# Shaping a minibinder for a carboxymuconolactone decarboxylase-like protein

The target is a bacterial carboxymuconolactone decarboxylase-like domain-containing protein: MTEARVPRLPLQEAKAAADGAGVPDYMAELSIFQVLLNHPTLARAINDLLATMLWHGRLALRLRELAIMRIGWLTACDYEWTQHWRVACGLGVPAEDLLGVRDWSTHDGFGAVERAVLAATDEVVRDGAVSAQTWGACERELGADSAVLIELVTAIGAWRMIASMLHSLEVPLEDGVSSWPPHGQPPSR

The starting design is a 93-residue minibinder: SEEEEILEKLKEVMEGADEEDLEEKLEAIEEIAKLSSEPSKIAQALVDSMSDELLAFLYKNALKEANKAIKRGNPFLIFFLEQAGIKYLERQQ

Predicted structure:
Amino acid sequence: MTEARVPRLPLQEAKAAADGAGVPDYMAELSIFQVLLNHPTLARAINDLLATMLWHGRLALRLRELAIMRIGWLTACDYEWTQHWRVACGLGVPAEDLLGVRDWSTHDGFGAVERAVLAATDEVVRDGAVSAQTWGACERELGADSAVLIELVTAIGAWRMIASMLHSLEVPLEDGVSSWPPHGQPPSR
Amino acid sequence: SEEEEILEKLKEVMEGADEEDLEEKLEAIEEIAKLSSEPSKIAQALVDSMSDELLAFLYKNALKEANKAIKRGNPFLIFFLEQAGIKYLERQQ
Repeated sequence: MTEARVPRLPLQEAKAAADGAGVPDYMAELSIFQVLLNHPTLARAINDLLATMLWHGRLALRLRELAIMRIGWLTACDYEWTQHWRVACGLGVPAEDLLGVRDWSTHDGFGAVERAVLAATDEVVRDGAVSAQTWGACERELGADSAVLIELVTAIGAWRMIASMLHSLEVPLEDGVSSWPPHGQPPSR
Repeated sequence: SEEEEILEKLKEVMEGADEEDLEEKLEAIEEIAKLSSEPSKIAQALVDSMSDELLAFLYKNALKEANKAIKRGNPFLIFFLEQAGIKYLERQQ
């Protein structure tokens, strides 16, 4: 069993901490929250941020999951890739599109909107900001809805932060979860 | 028990679901699951009880219904659809 640098709370302690902090009970079953709930008020704040984008956001689910998968690939974050692969596939995003984020410029399943989102993702991860050209593409493809555009760049930043946290705390996948679906192949160093 | 009665009601709602009534049935699922003291557990119990045919049907419609649930801010339904899809894919393995 692989240990995180900060020990995961045992399940019953994690559920009690989640309840006290106002974090939904199902989050306490995830290794990331078993670690985070050692700091309950921070765990609540992170959950609220992520829940806003996952459950109350305006950005299409497909586009958000593609961006998250790309961040997991770019940062070689096993946990982020593996967990969002499961979520995205479970919600019906085609597996070939999730694999396509590995080299999105050559994936025929992506049109202009996916390419704009993935370009923005790469630029934020690499440069810390979206270029004027890519911003223009995002505006054209996502429309004039400022809330969607804010959500896009916020989601990229948030899941980049999550990847850093997962790596730094060495958060392991939950028992029985296989790394790097579908074939176990991590990105090259 | 109260939890068993809630689960049986959830099963009844999903009987005979088709594309025309799915959105209405999903809204009913969320409302009934709120009666449980542990809504996430009862949702998982419902998913575990579903036939392969029902799981396949939900999976075929999952992305469309999840996007509707996101626009309405319904995190429970997104969780439910996700769990049903994961279960379906696991049974296919």

The site on the target has three parts: a helical patch around Asp25 and Tyr26, a stretch of helix and loop from Leu54 to Leu61, and a helix end running from Arg86 to Gly92. The binder faces them with its third, fourth and fifth helices.

All structures and binding outcomes here are computed, not measured. Each candidate makes one change to the best design so far and is compared with it.

## Around the target's Tyr26

Which way does changing the binder's Gln44 to Arg shift affinity? Upward, according to the prediction. Gln44, on the third helix, has no stable partner, whereas arginine forms a salt bridge with the target's Glu29. The binder's Ser40 also gains hydrogen bonds to target Asp25 and Glu29, and its Ile70 meets target Trp55. Closer engagement of this patch probably helps, though the charge itself need not be the reason. Arg44 is carried forward.

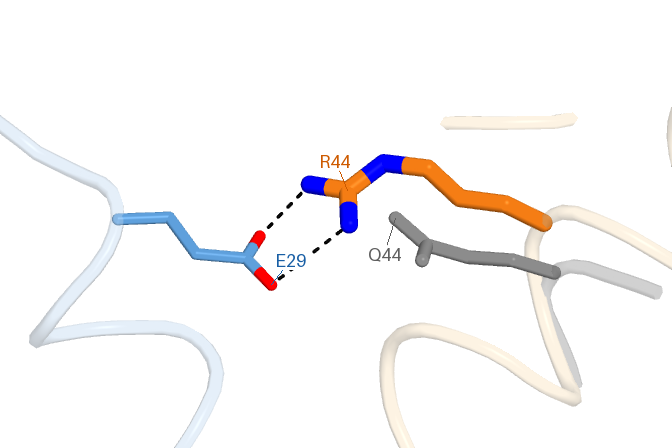
Gln44 to Arg beside target Glu29, with the old side chain in gray, the new one in orange and target residues in blue. In every panel, a dashed line is a polar contact in that particular model; the description keeps to bonds found in a majority of the models.

Is Phe76 to Ser a favourable change in the binder? No, predicted binding weakens. The phenylalanine only grazes the target's Tyr26, but serine keeps no lasting contact, and the binder's Ser40 loses its backbone hydrogen bond to target Asp25. Even a peripheral ring may help seat its neighbours, so Phe76 stays.

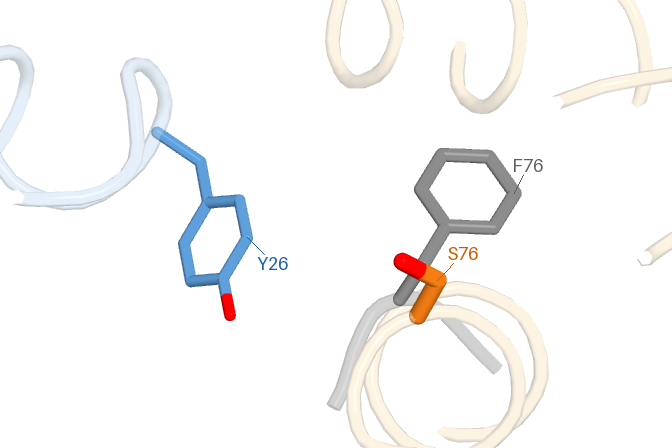
Phe76 to Ser, shown with the target's Tyr26.

## Between the target's Trp55 loop and its helix end

Would changing the binder's Leu81 to Asn disrupt binding? Yes, and the predicted loss is large. Leucine lightly touches target Gly90 and Leu91, while asparagine brushes only Gly90. New contacts appear with target His56 and Arg86, but the binder's Ser40 loses its hydrogen bonds to target Asp25 and Glu29. Leu81 may support the binder's own hydrophobic packing, a job that suits a polar amide poorly. It is retained.

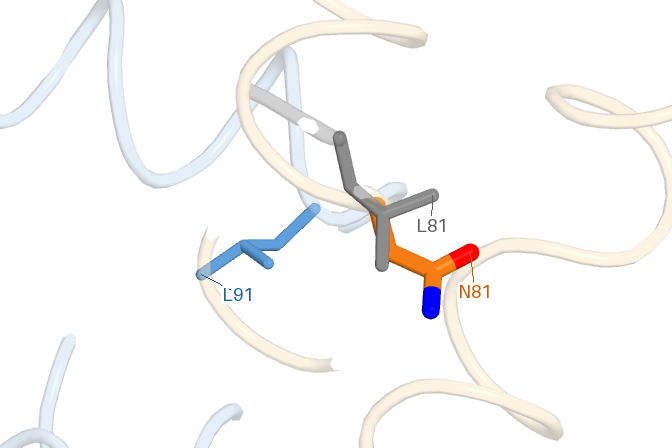
Leu81 to Asn, shown with the target's Leu91.

Does the binder gain or lose affinity with Gly73 to Leu? It is predicted to lose affinity. This loop glycine skims target Trp55 and His56. Leucine rests more fully against His56, while the binder's Tyr59 loses its hydrogen bond to target Cys89. Glycine allows backbone shapes that strain other residues, which may matter more here than added contact. Gly73 stays.

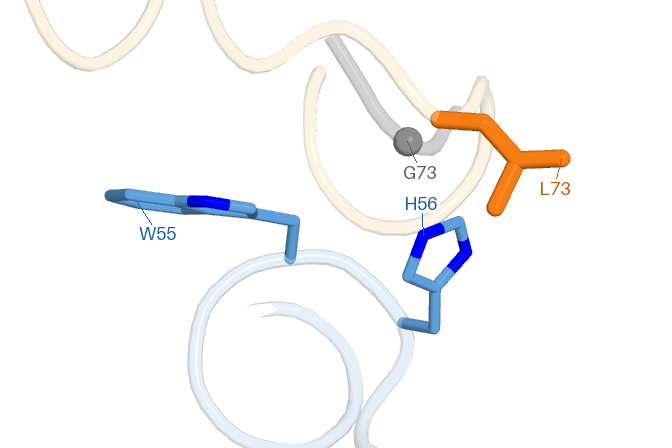
Gly73 to Leu beside the target's Trp55 and His56.

In which direction does Ile70 to Gln move the binder's affinity? The computed affinity rises. Isoleucine lies against target Trp55, Gly57 and Leu61. Glutamine still touches Gly57 and makes hydrogen bonds to the target's Arg64 and to the backbone of its Gly57 and Leu59. The binder's Asn67 also gains a bond to the backbone of target Leu61. Loops often leave backbone groups unpaired, so an amide plausibly offers something a hydrocarbon cannot. Gln70 joins the best design so far.

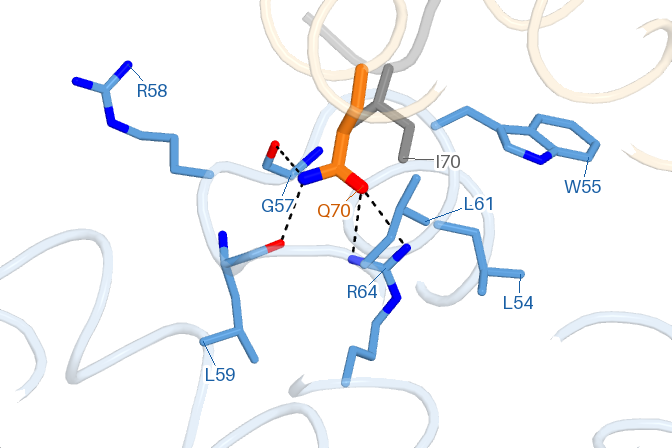
Ile70 to Gln among target residues including Trp55, Gly57, Leu59, Leu61 and Arg64.

Does changing the binder's Tyr59 to Lys favour binding? Yes, by a large predicted margin. Tyrosine hydrogen-bonds to the backbone of target Cys89 and leans on Gly92, whereas lysine only brushes Cys89 and Gly90. Elsewhere, the binder gains contacts with target Tyr26, His56 and Arg58 but gives up hydrogen bonds, including the one from its Gln70 to target Arg64. These contacts do not readily explain so large a gain; perhaps removing the ring lets the binder settle better. Lys59 is carried forward.

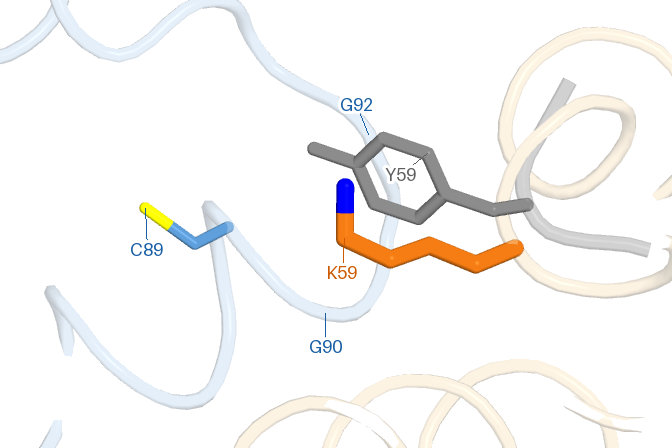
Tyr59 to Lys near the target's Cys89, Gly90 and Gly92.

## The target's Asp25 and nearby aromatic rings

Would Lys41 to Glu in the binder disturb binding? No, predicted binding is about the same. Lysine rests against the target's Asp25, and glutamate puts a negative charge near that acid. Repulsion would be a reasonable guess, but water may screen the pair. With nothing gained, Lys41 stays.

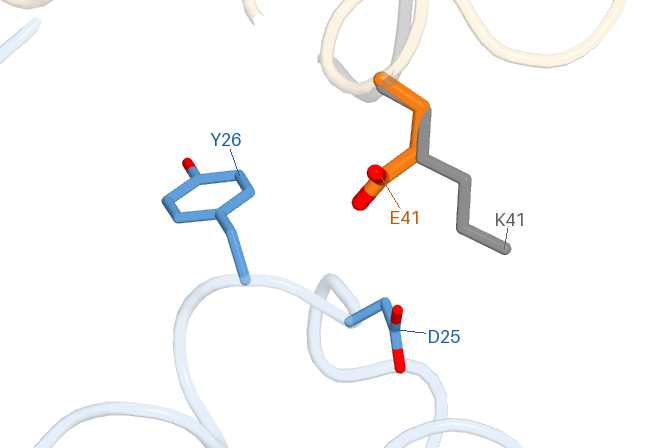
Lys41 to Glu beside the target's Asp25 and Tyr26.

Is affinity gained or lost when the binder's Phe79 changes to Asp? It is lost, in the prediction. Phenylalanine contacts both Tyr26 and Trp55 of the target, while aspartate scarcely reaches Trp55. The binder also loses its salt bridge to target Glu29 and a hydrogen bond to Trp55. A short, charged side chain seems a poor match for two aromatic rings, and Phe79 is kept.

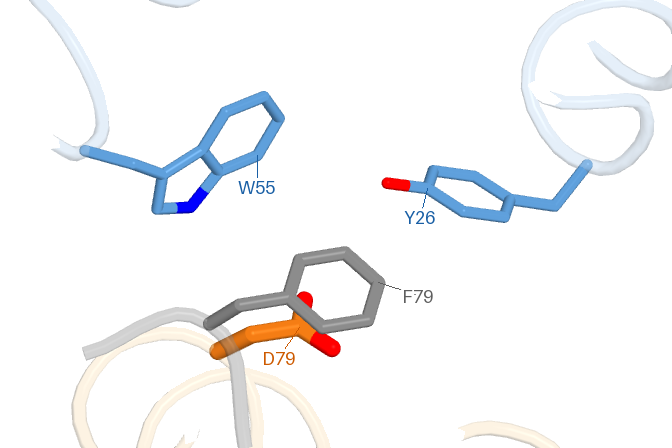
Phe79 to Asp with the target's Tyr26 and Trp55.

## Around the target's Leu91

Which way does the binder's Leu63 to Phe push affinity? Neither way, as modelled. Both residues touch target Gly92 and share a backbone-to-backbone hydrogen bond with target Leu91. The ring also reaches the target's Arg62, but the binder's Gln70 loses packing against target Gly57 and Arg58. The effects may cancel, and Leu63 remains.

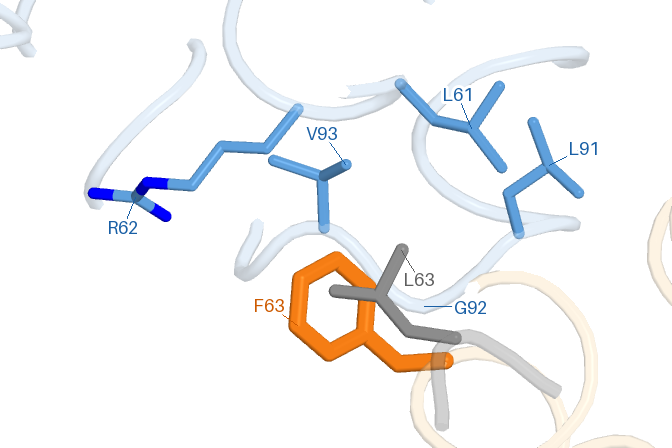
Leu63 to Phe among the target's Leu61, Arg62, Leu91, Gly92 and Val93.

Is Glu82 to Arg in the binder good for binding? It is predicted to be neutral. Glutamate hydrogen-bonds to target Trp55 and lies along Val87 and Leu91; arginine touches the same residues without that bond. Tolerance of a charge reversal suggests that the carbon stem matters more than the tip. Glu82 stays.

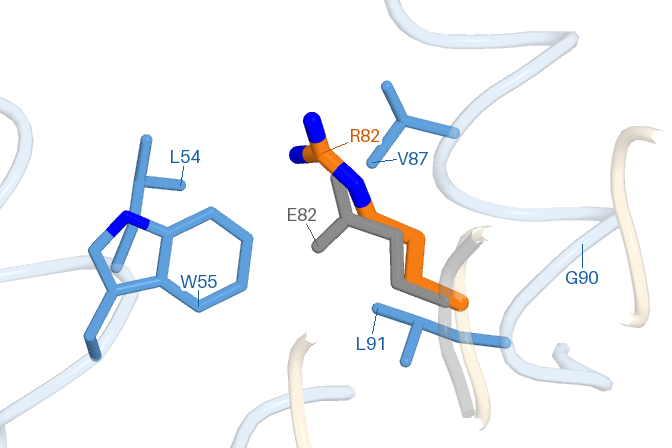
Glu82 to Arg with target residues including Trp55, Val87 and Leu91.

Would changing the same Glu82 to Met disrupt binding? No, modelled binding looks undisturbed. Methionine also replaces the hydrogen bond with packing against target Trp55 and keeps Val87 and Leu91, though the binder's Ile86 loses touch with Val87. A long, flexible side chain appears sufficient whatever its charge. Glu82 again remains.

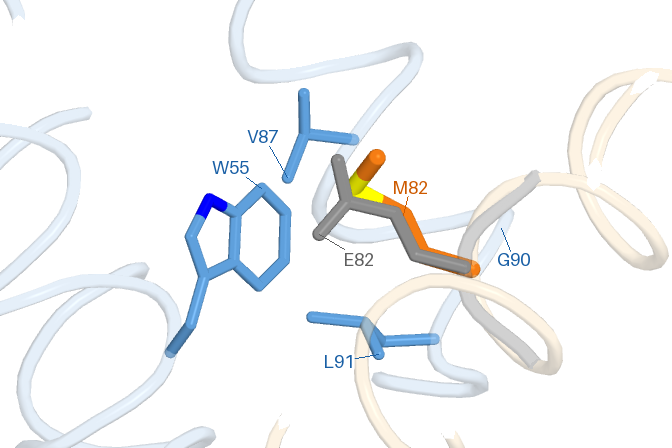
Glu82 to Met with the target's Trp55, Val87, Gly90 and Leu91.

Does the binder gain or lose affinity with Ala62 to Leu? It loses a great deal of predicted affinity. Both side chains contact target Leu91, but with leucine the binder's Gln70 loses packing against target Gly57 and Arg58, and its Glu82 no longer bonds to target Trp55. The extra bulk probably props the surfaces apart. Ala62 is kept.

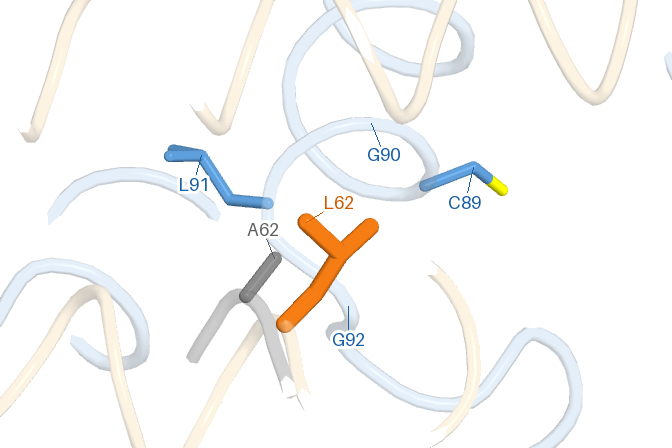
Ala62 to Leu against the target's Cys89, Gly90, Leu91 and Gly92.

Where does affinity go when the binder's Ala66 changes to Ile? Sharply downward, in the prediction. Alanine just reaches target Leu61 and Leu91. Isoleucine presses against both, but the binder's Ala62 loses contact with target Leu91, and its Glu82 with target Val87. This looks like another space too tight for a larger residue, so Ala66 stays.

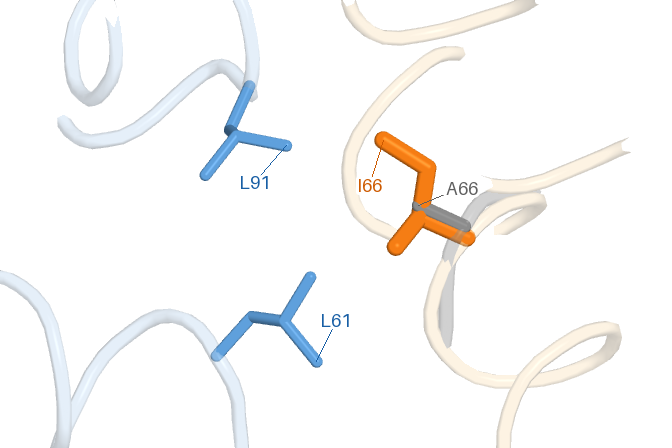
Ala66 to Ile beside the target's Leu61 and Leu91.

## The binder's third and fourth helices

Is Arg44 to Ile a favourable change for the binder? It is computed to be neither helpful nor harmful. In the best design so far, arginine touches target Tyr26 as well as pairing with Glu29. Isoleucine keeps only the Tyr26 contact, which suggests that the salt bridge is dispensable when the side chain can sit against that ring. Arg44 remains.

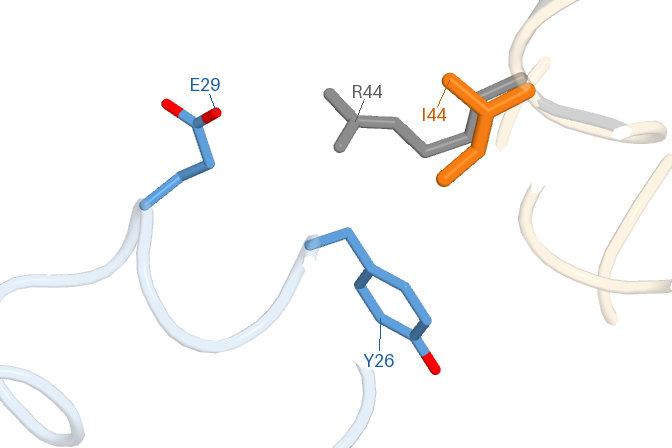
Arg44 to Ile with the target's Tyr26 and Glu29.

Would trimming the binder's Ala62 to Gly upset binding? No, predicted binding holds about level. Alanine's contact with target Leu91 fades to a light touch, and other contacts are unchanged. Set beside the leucine candidate, this suggests that being small matters more here than the methyl group's contact. Ala62 stays.

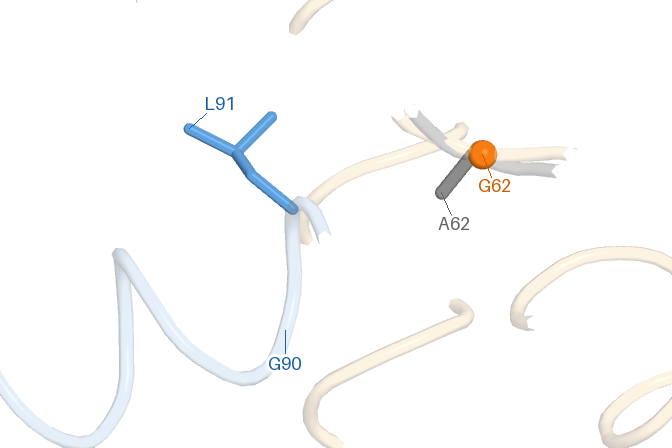
Ala62 to Gly near the target's Gly90 and Leu91.

Does Leu63 to Val win or cost the binder affinity? It costs affinity, as modelled. The backbone bond to target Leu91 and the contact with Gly92 both survive, and only the packing of binder Gln70 against target Arg58 disappears. The contacts explain little, but valine branches close to the backbone and may suit this helix less than leucine or phenylalanine does. Leu63 is retained.

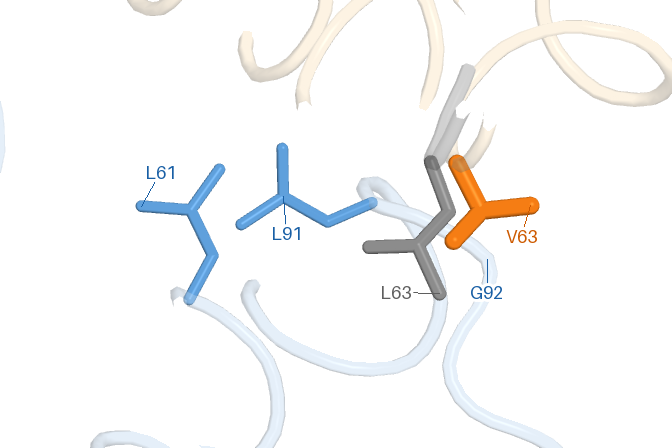
Leu63 to Val with the target's Leu61, Leu91 and Gly92.

## Facing the target's Arg86 and Val87

In which direction does the binder's Ile86 to Leu shift affinity? The predicted affinity drops. Isoleucine sits against target Arg86 and Val87, whereas leucine trades Val87 for Gly90. Hydrogen bonds to target Asp25 and Leu61 return, but the binder's Arg44 and Gln70 lose packing. Since the two side chains are the same size, shape is the likely cause. Ile86 stays.

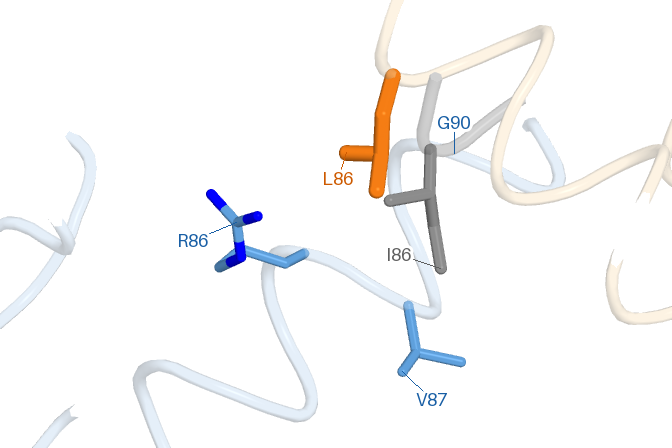
Ile86 to Leu beside the target's Arg86, Val87 and Gly90.

Does changing the same Ile86 to Tyr favour binding? No, it is predicted to be strongly unfavourable. Tyrosine touches and hydrogen-bonds to the target's Arg86, but it gives up Val87, and the binder's Glu90 loses its salt bridge to that arginine. Both replacements lose the Val87 contact, which hints that it is worth keeping. Ile86 is retained.

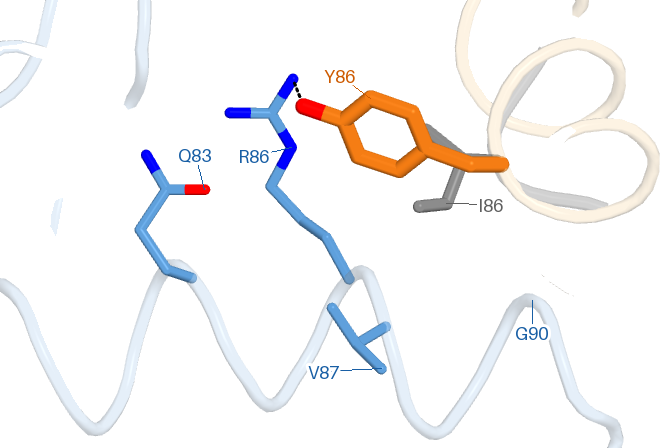
Ile86 to Tyr among the target's Gln83, Arg86, Val87 and Gly90.

## The whole interface

The best design overall combines Gln44 to Arg, Ile70 to Gln and Tyr59 to Lys, and is predicted to bind far better than the start. Its sequence is: SEEEEILEKLKEVMEGADEEDLEEKLEAIEEIAKLSSEPSKIARALVDSMSDELLAFLKKNALKEANKAQKRGNPFLIFFLEQAGIKYLERQQ

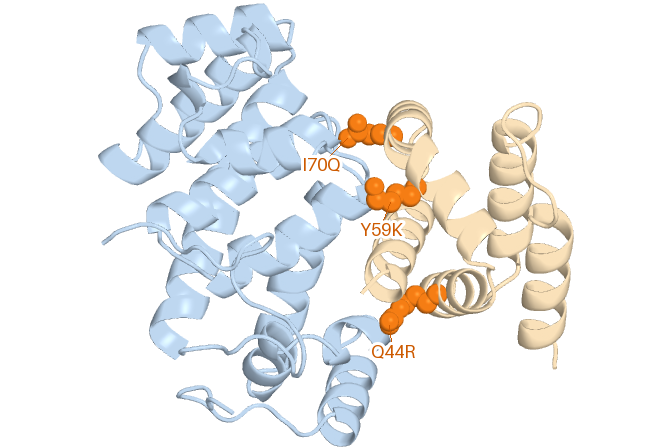
The final complex, with the target in pale blue, the binder in pale orange and side chains that differ from the start as orange spheres.

What does this target want from a binder? The predictions favor glutamine at binder position 70 to pair with the backbone of target Gly57 and Leu59, phenylalanine at 79 to span target Tyr26 and Trp55, and isoleucine at 86 against target Arg86 and Val87. Binder position 63 bonds to target Leu91 through its backbone and accepts leucine or phenylalanine. Position 44 takes arginine or isoleucine beside target Tyr26, position 82 takes a long side chain of either charge or none, and position 59 does much better with lysine than tyrosine.

The predictions also favor keeping binder positions 62 and 66 small and leaving glycine at 73. They argue against valine at 63, leucine or tyrosine at 86, and short polar replacements for the hydrophobic residues at 76, 79 and 81, even where those residues hardly reach the target.